# Shaping a minibinder against flavin reductase

Our target is a flavin reductase from an Acidimicrobiia bacterium. The site consists mostly of loops, including the N-terminal stretch, and mixes exposed hydrophobic side chains with several arginines.

Here is the target: MIHDDHPFKDAPADRDPVRQFRGRLAAPVTVVTAGEEGSEAALTVSSLMVAEGEPSSVIALIGTNTDLWEAIESSRRFVVHILDTSQRDDADTFAGIRPRPGGVFAGVAVEHTEWGPVLSDSANRVFCSLASSIELPFHHLVEGEIMKVEVADLDDPALYFRGDYRRLGPRP

And here is our 70-residue starting binder: MFKYVATKNFDDGETYRSTLSKEEVIEIGNSELLDLVDELDKYSEAVVDPPSIFETDDYKIRVWKIPDEQ

Backbone model:
Amino acid sequence: MIHDDHPFKDAPADRDPVRQFRGRLAAPVTVVTAGEEGSEAALTVSSLMVAEGEPSSVIALIGTNTDLWEAIESSRRFVVHILDTSQRDDADTFAGIRPRPGGVFAGVAVEHTEWGPVLSDSANRVFCSLASSIELPFHHLVEGEIMKVEVADLDDPALYFRGDYRRLGPRP
Amino acid sequence: MFKYVATKNFDDGETYRSTLSKEEVIEIGNSELLDLVDELDKYSEAVVDPPSIFETDDYKIRVWKIPDEQ
């Protein structure tokens, strides 16, 4: 999603039809966190799915060669948070789009747990143990067993659609 | 001094990011980028919640002004 090696002046690369299709898949906005105090990592993740079962699990694509993947691989634990529309700037920060002097967690209320850092302002969250992963060319396909669930009211979830954050509209 | 983080975000969900000095902004010569950076330069301090956005149907450009890293 973020391409640091493209000069700003260059014309956009050819528009890949697969990327066009992906942009049309309206998606949840989550933040996945992992790592011990002093080594915290986080990424915004829009590929999150839940598979009910015994045990229930989450499935997500997490970018290869990221601090988050290294933290998950090392600790084998992570936390998934659902974001609302008021948290768009945090979503951009954890996606690596918005710069934040002092680091991505600067000014963010964090509680440190055995599962990793918990974003105090995101009350809808699941605590996961890494169950399996499959390496793909640009991602790890990650399966996490859900060990603990915390839910609260969520009136205005953030949606990601065609490169932009959207709010949930009225019922049709 | 300051540097500028500029992003160009497309409607396919791809984002292209550059970290630029003022000199590099000028060398690029993109009028949309220059206008956004000139707006930020009206402020003497860092701008981490930027008012400067350029938006079309296909893409959006955002620029932040941040301190040079030590």

All the structures and outcomes we discuss are predictions, untested by experiment.

At the start, binder A6, K8, N30, L33 and I61 surround target F8, while binder V5, W64 and I66 meet target P99. An acidic turn between the binder's first two strands faces target arginines. We compare each variant with the best design so far, and every change refers to the binder.

## D12S+E14Q+N30A

D12S+E14Q+N30A ranks lower than the start. Originally, binder D12 rests against target R19 and Q20, binder E14 forms salt bridges with target R19 and R22, and binder N30 touches target F8. Removing two acids beside arginines may hurt, but the variant cannot be placed reliably.

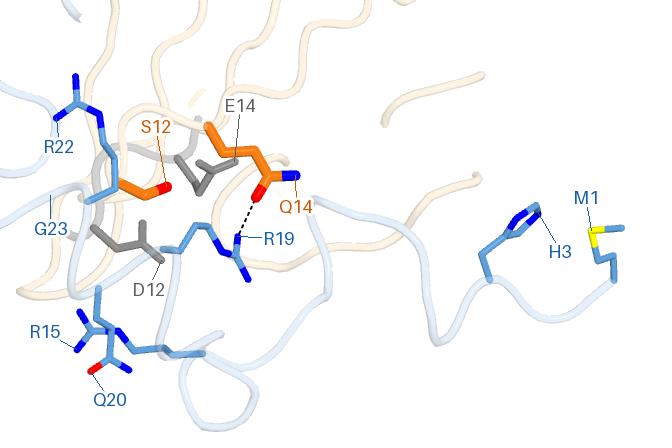
D12S and E14Q near target R19, Q20 and R22, with old side chains gray, new ones orange and target residues blue. In every panel, a dashed line is a polar contact in that particular model; the text goes by what most predictions agree on, which may be fewer bonds.

## N9H+E14S+I66V

N9H+E14S+I66V is predicted to bind worse. In strand 1, histidine gains a hydrogen bond to the target's G163 backbone, and in strand 3, valine keeps contact with target P99. Serine 14, however, loses both salt bridges and a hydrogen bond to target H3, which may outweigh the gain.

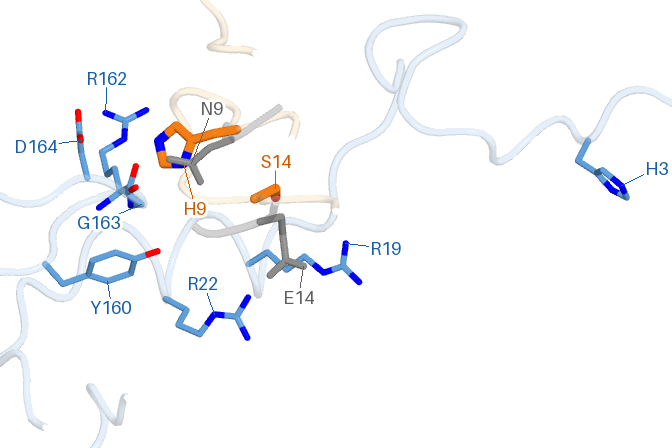
E14S and N9H with target H3, R19, R22 and G163.

## D12T+I28L

D12T+I28L underperforms in silico. Threonine stays against target R19 and Q20 and adds a backbone hydrogen bond with target G23. In helix 1, position 28 goes from grazing target F8 to resting on target H6. These apparent gains leave the result unexplained.

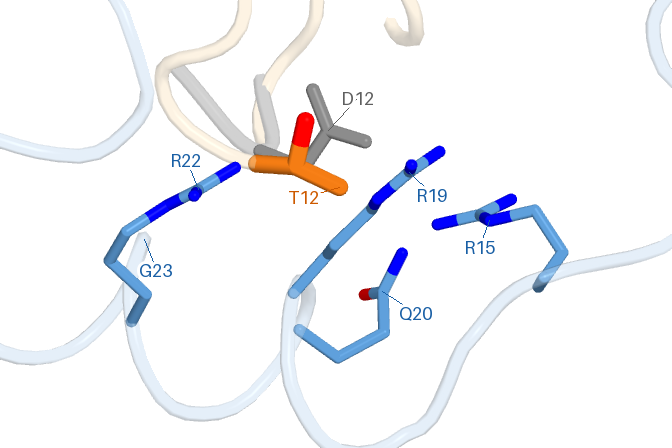
D12T beside target R19, Q20 and G23.

## A6M+T15V+I28T

With A6M+T15V+I28T, we get a poorer predicted binder. Methionine still meets target F8. Valine, in strand 2, keeps the backbone pairing with target M1 and H3 and adds contact with target I97. Threonine 28 has no lasting partner, so losing a hydrophobic side chain there may contribute.

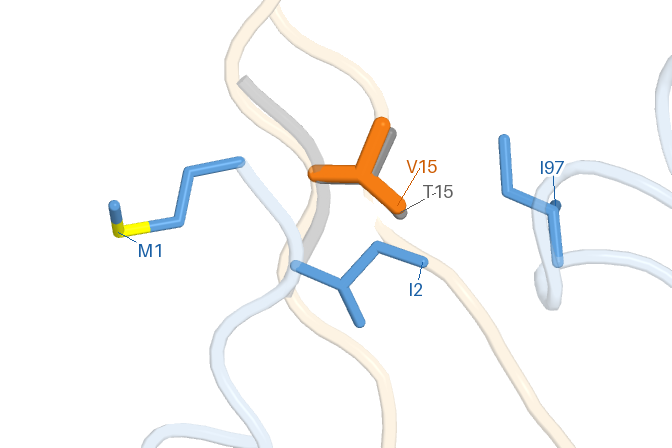
T15V among target M1, I2 and I97.

## F10I+G13R+V48I

F10I+G13R+V48I ranks far lower. Beforehand, binder F10 lies against target P12, binder V48 against target P101, and binder G13 close to target Y160 and R162. No dependable arrangement emerges afterward. Replacing glycine with a long, positive side chain could strain the turn or repel nearby arginines.

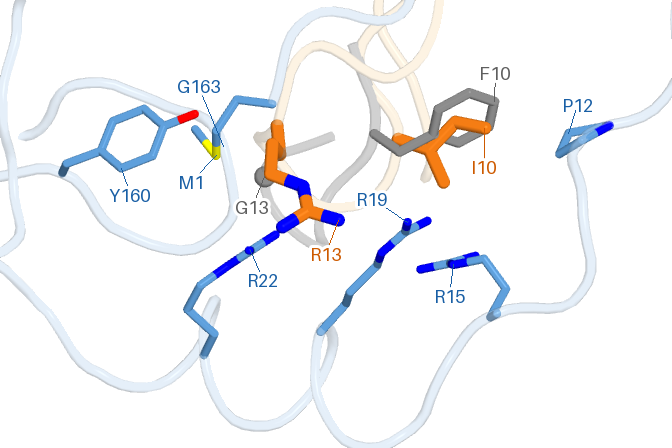
F10I and G13R, overlaid on the earlier design's pose, near target P12, R19 and Y160.

## T15Q+I61M

T15Q+I61M is predicted to diminish binding. Methionine preserves strand 3's contact with target F8. Glutamine reaches target I97 and hydrogen-bonds to target Y160, and binder K8 gains a bond to the target's P7 backbone. The pairing with target M1 and H3 disappears, but these contacts alone do not settle the cause.

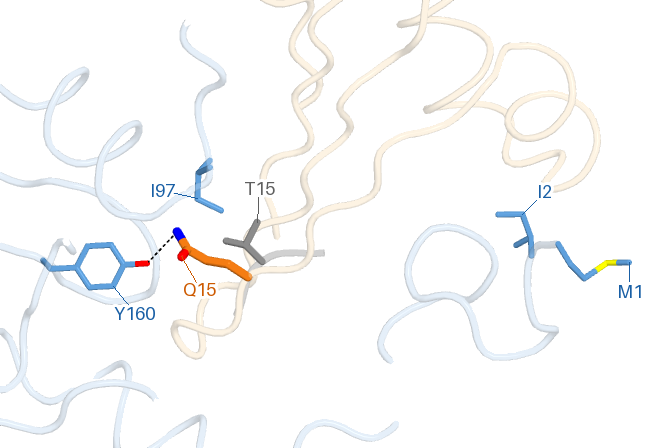
T15Q with target M1, I2, I97 and Y160.

## N9K+D12S+R62Q

N9K+D12S+R62Q is a poorer predicted binder. It puts a positive charge where asparagine skimmed target Y160 and G163, removes an acid beside target R19, and replaces the arginine that pairs with target D92. A weaker charge match is plausible, though the new geometry is uncertain.

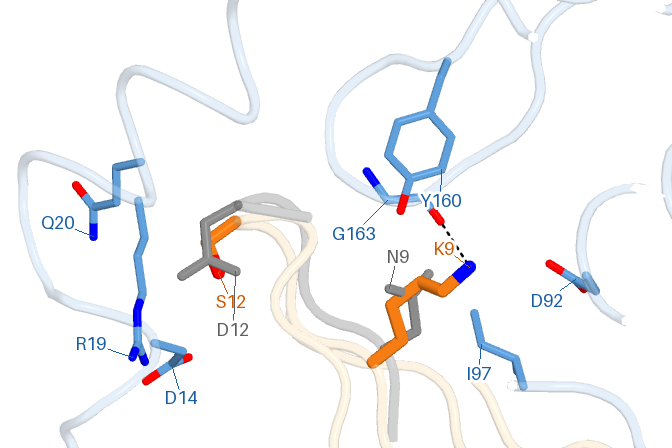
D12S and N9K near target R19, Q20, Y160 and G163.

## Y16E+D49Y

In silico, Y16E+D49Y underperforms. It removes a strand 2 ring lying against target H3 and H6, and a loop acid that pairs with target R98, albeit near target D89. Losing that salt bridge may matter, but we have no trustworthy complex to inspect.

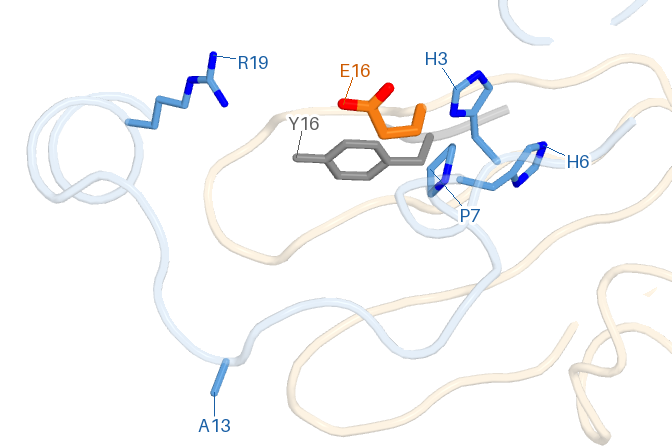
Y16E beside target H3, H6 and P7.

## N9Q+T15V

N9Q+T15V ranks about level with the start, which we keep. Glutamine turns glancing contacts into hydrogen bonds with target Y160 and the G163 backbone. Valine meets target I97, but here loses target I2 and the pairing with target M1 and H3. Gains and losses may cancel.

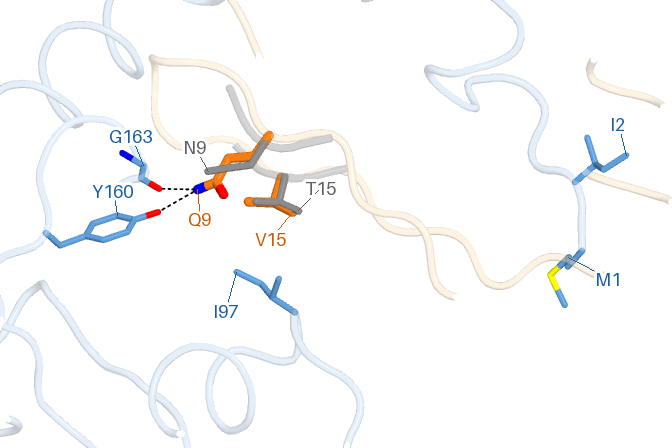
T15V and N9Q with target I2, I97, Y160 and G163.

## D12V+K60Y

D12V+K60Y is predicted to bind far worse. Valine puts a purely hydrophobic group where aspartate met target R19 and Q20, and tyrosine cannot reproduce lysine's salt bridge from strand 3 to target D164. Either could be costly, and the variant's placement is unresolved.

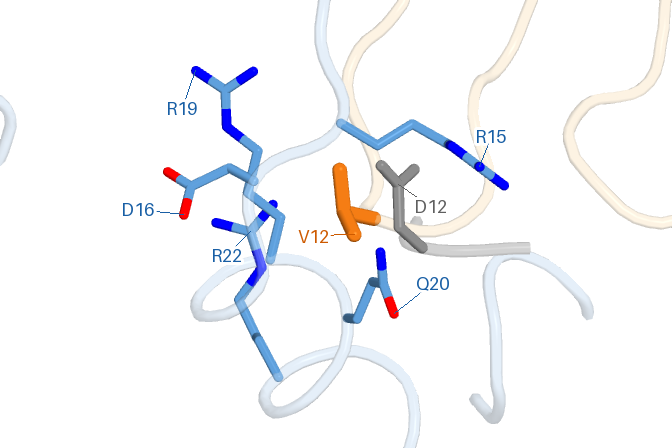
D12V near target R15, R19 and Q20.

## D11H+N30R

D11H+N30R ranks lower. Binder D11 had bridged target R15 and R162 from the turn, while binder N30 touched target F8 from another loop. The new contacts are uncertain, but making the binder more positive may suit this arginine-rich site poorly.

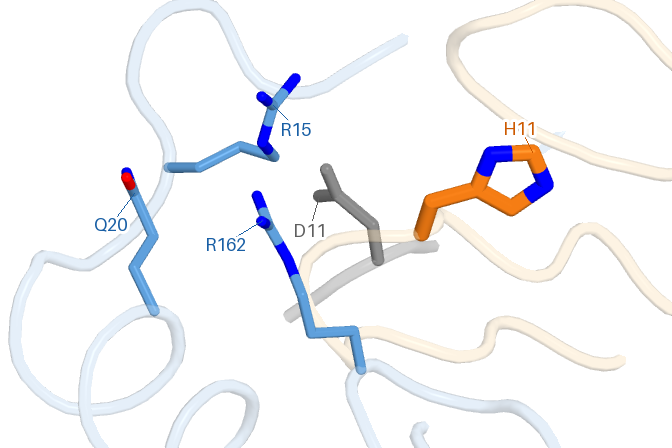
D11H with target R15, Q20 and R162.

## T7A+N9T

T7A+N9T outperforms the start in silico and becomes the best design so far. Alanine 7, like the threonine before it, only brushes target I97, while threonine 9 settles against target G163, which asparagine merely grazed. Elsewhere, binder R17 gains contact with target I97, and binder K60 hydrogen-bonds to the target's G163 backbone. Compact side chains on strand 1 may let the sheet sit closer.

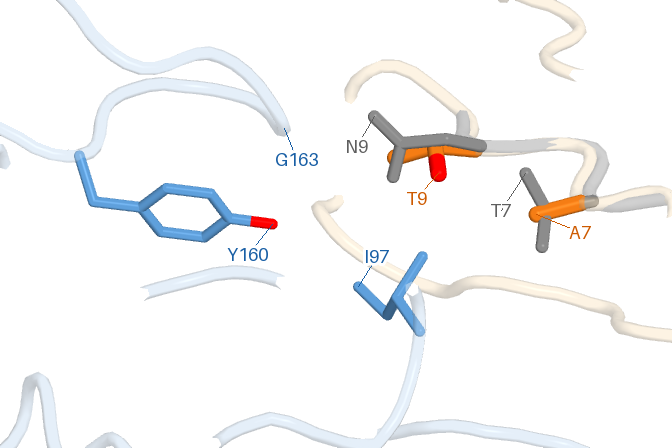
N9T and T7A beside target I97, Y160 and G163.

## A6S+D12Y+W64Y

Added to that design, A6S+D12Y+W64Y is predicted to diminish binding. Serine still touches target F8, but tyrosine 12 loses target Q20, and tyrosine 64 misses target I97, which the larger tryptophan covered. Binder R17 also loses target I97, and binder E14 its packing against target R19. Thinner coverage of both patches is a plausible cause.

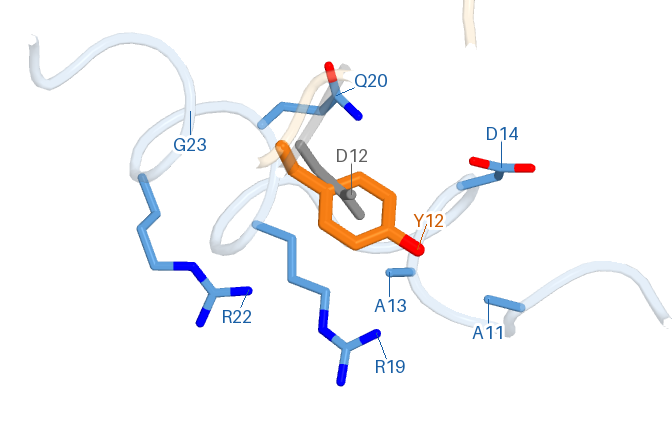
D12Y near target R19, Q20 and R22.

## D12T+E14D+I28L

D12T+E14D+I28L ranks higher, and we carry all three forward. Threonine keeps target R19 and Q20, and leucine trades a faint touch on target F8 for contact with target K9. The shorter acid at 14 retains the bridge to target R22, although it loses target H3 and R19 and approaches the target's own D14.

Recall that D12T+I28L ranked lower earlier. The difference may lie in E14D, the T7A+N9T background or both; the contacts offer no clear answer.

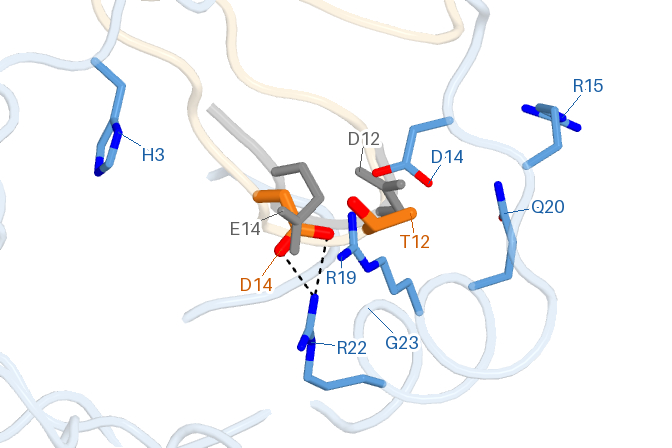
D12T and E14D with target D14, R19, Q20 and R22.

## Y16E+D49E+D58E

Y16E+D49E+D58E is predicted to boost binding and gives us the best design so far. Position 16 keeps its current contact with target P7 but loses a hydrogen bond to target R19, and loop position 58 gives up a bridge to target R15. The longer acid at 49 holds target R98 without crowding target D89, though binder V48 loses its backbone bond to that arginine.

Meanwhile, binder S18 and L28 gain target F8, and binder E27 gains target I2. Less repulsion and fuller packing may explain the gain. Notice that Y16E fared differently alongside D49Y, which hints that the acid at 49 matters, although the background also differs.

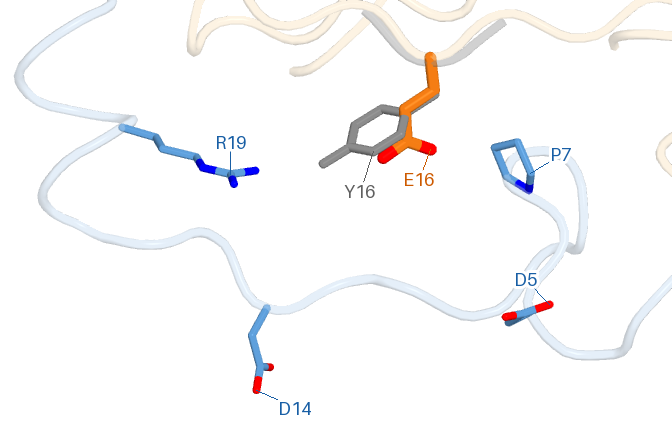
Y16E near target P7 and R19.

## A6V+T12D+T15V

A6V+T12D+T15V is a far poorer predicted binder. All three positions keep their partners, and valine 15 even restores backbone pairing with target M1 and H3. Despite other gains around the turn, binder D11 loses its hydrogen bond to target Q20, and binder S18 loses target H6 and F8. Those losses may contribute, but hardly explain so large a drop.

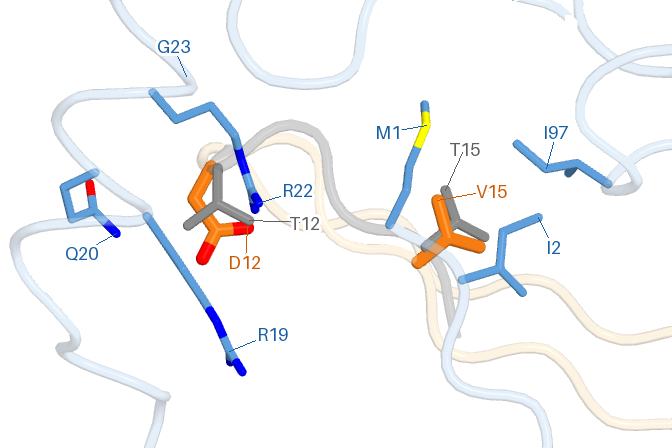
T12D and T15V with target M1, R19, Q20 and I97.

## A6P+D11N+L28F

A6P+D11N+L28F underperforms in silico. Proline, generally awkward in a strand, shifts position 6 from target F8 to P7, while asparagine preserves the bond to target Q20. Phenylalanine keeps target H6 and F8 but loses target I2 and K9. Binder E24 and E27 also release target I2, so a loosened helix may outweigh the backbone pairing regained at binder T15.

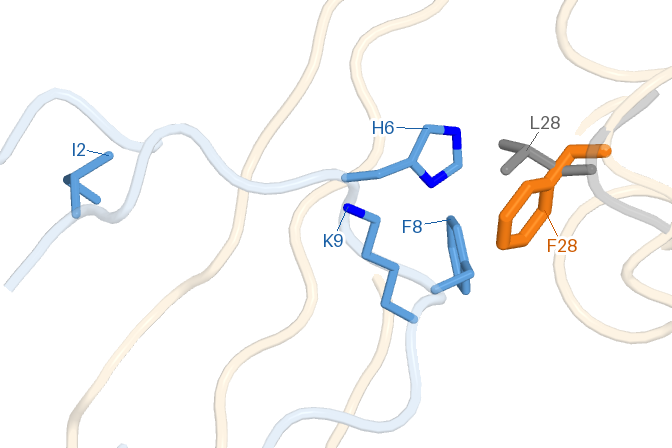
L28F among target I2, H6, F8 and K9.

## F10V+T12N

F10V+T12N ranks far lower. In the best design so far, binder F10 only skims target R162 and G163, while binder T12 lies against target R19 and Q20. The variant has no reliable placement, so we can only suspect that the ring, the threonine or both help shape the turn.

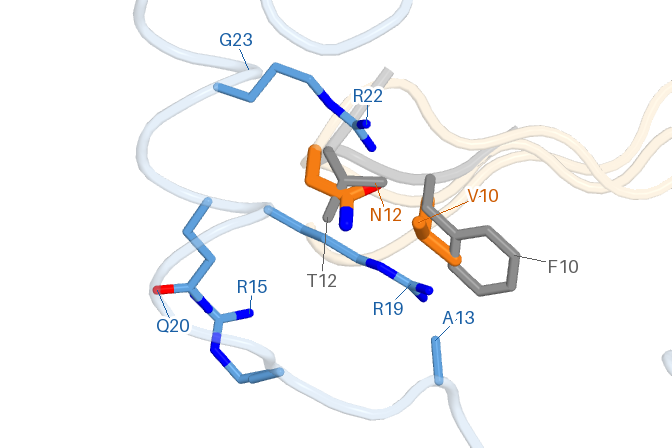
T12N and F10V near target R15, R19 and Q20.

## T7A+N9T+D12T+E14D+Y16E+I28L+D49E+D58E

Together, these changes give the best design overall, which ranks far higher than the start and has a confidently predicted interface.

Its sequence is: MFKYVAAKTFDTGDTERSTLSKEEVIELGNSELLDLVDELDKYSEAVVEPPSIFETDEYKIRVWKIPDEQ

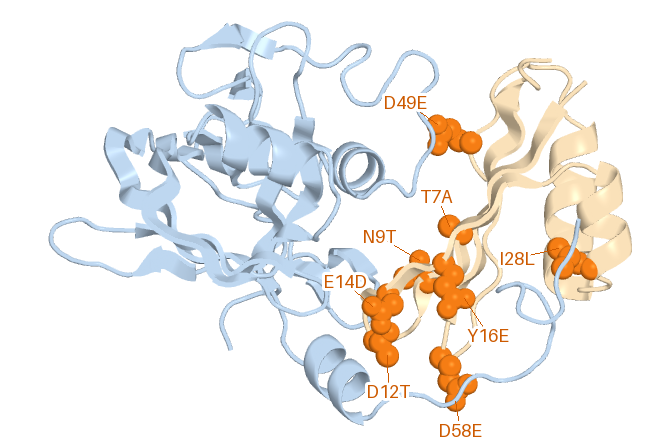
The whole final complex, with the target pale blue, the binder pale orange and side chains that differ from the start as orange spheres.

## What this target wants from a binder

The predictions favor covering two hydrophobic patches. Target F8 sits among binder A6, L28, L33 and I61, supported by binder K8 and S18, with L28 also reaching target I2, H6 and K9. Target I97 through P99 takes the broad ring of binder W64, flanked by binder V5, T15, R17 and I66.

Around these patches, they favor matched charges: binder acids at 14 and 49 for target R22 and R98, and binder bases at 60 and 62 for target D164 and D92. In the binder's first strand and turn, they favor compact A7 and T9, aromatic F10, a hydrogen-bonding residue at 11, threonine at 12 in this background, and glycine at 13.

They argue against removing those charge pairs, shrinking W64 or putting bulky side chains in the turn. Extra hydrogen bonds alone, including backbone pairing with the target's N-terminus, do not ensure a higher rank. Because every variant combines changes, these preferences describe combinations, and a side chain favored in one setting needs checking again in another.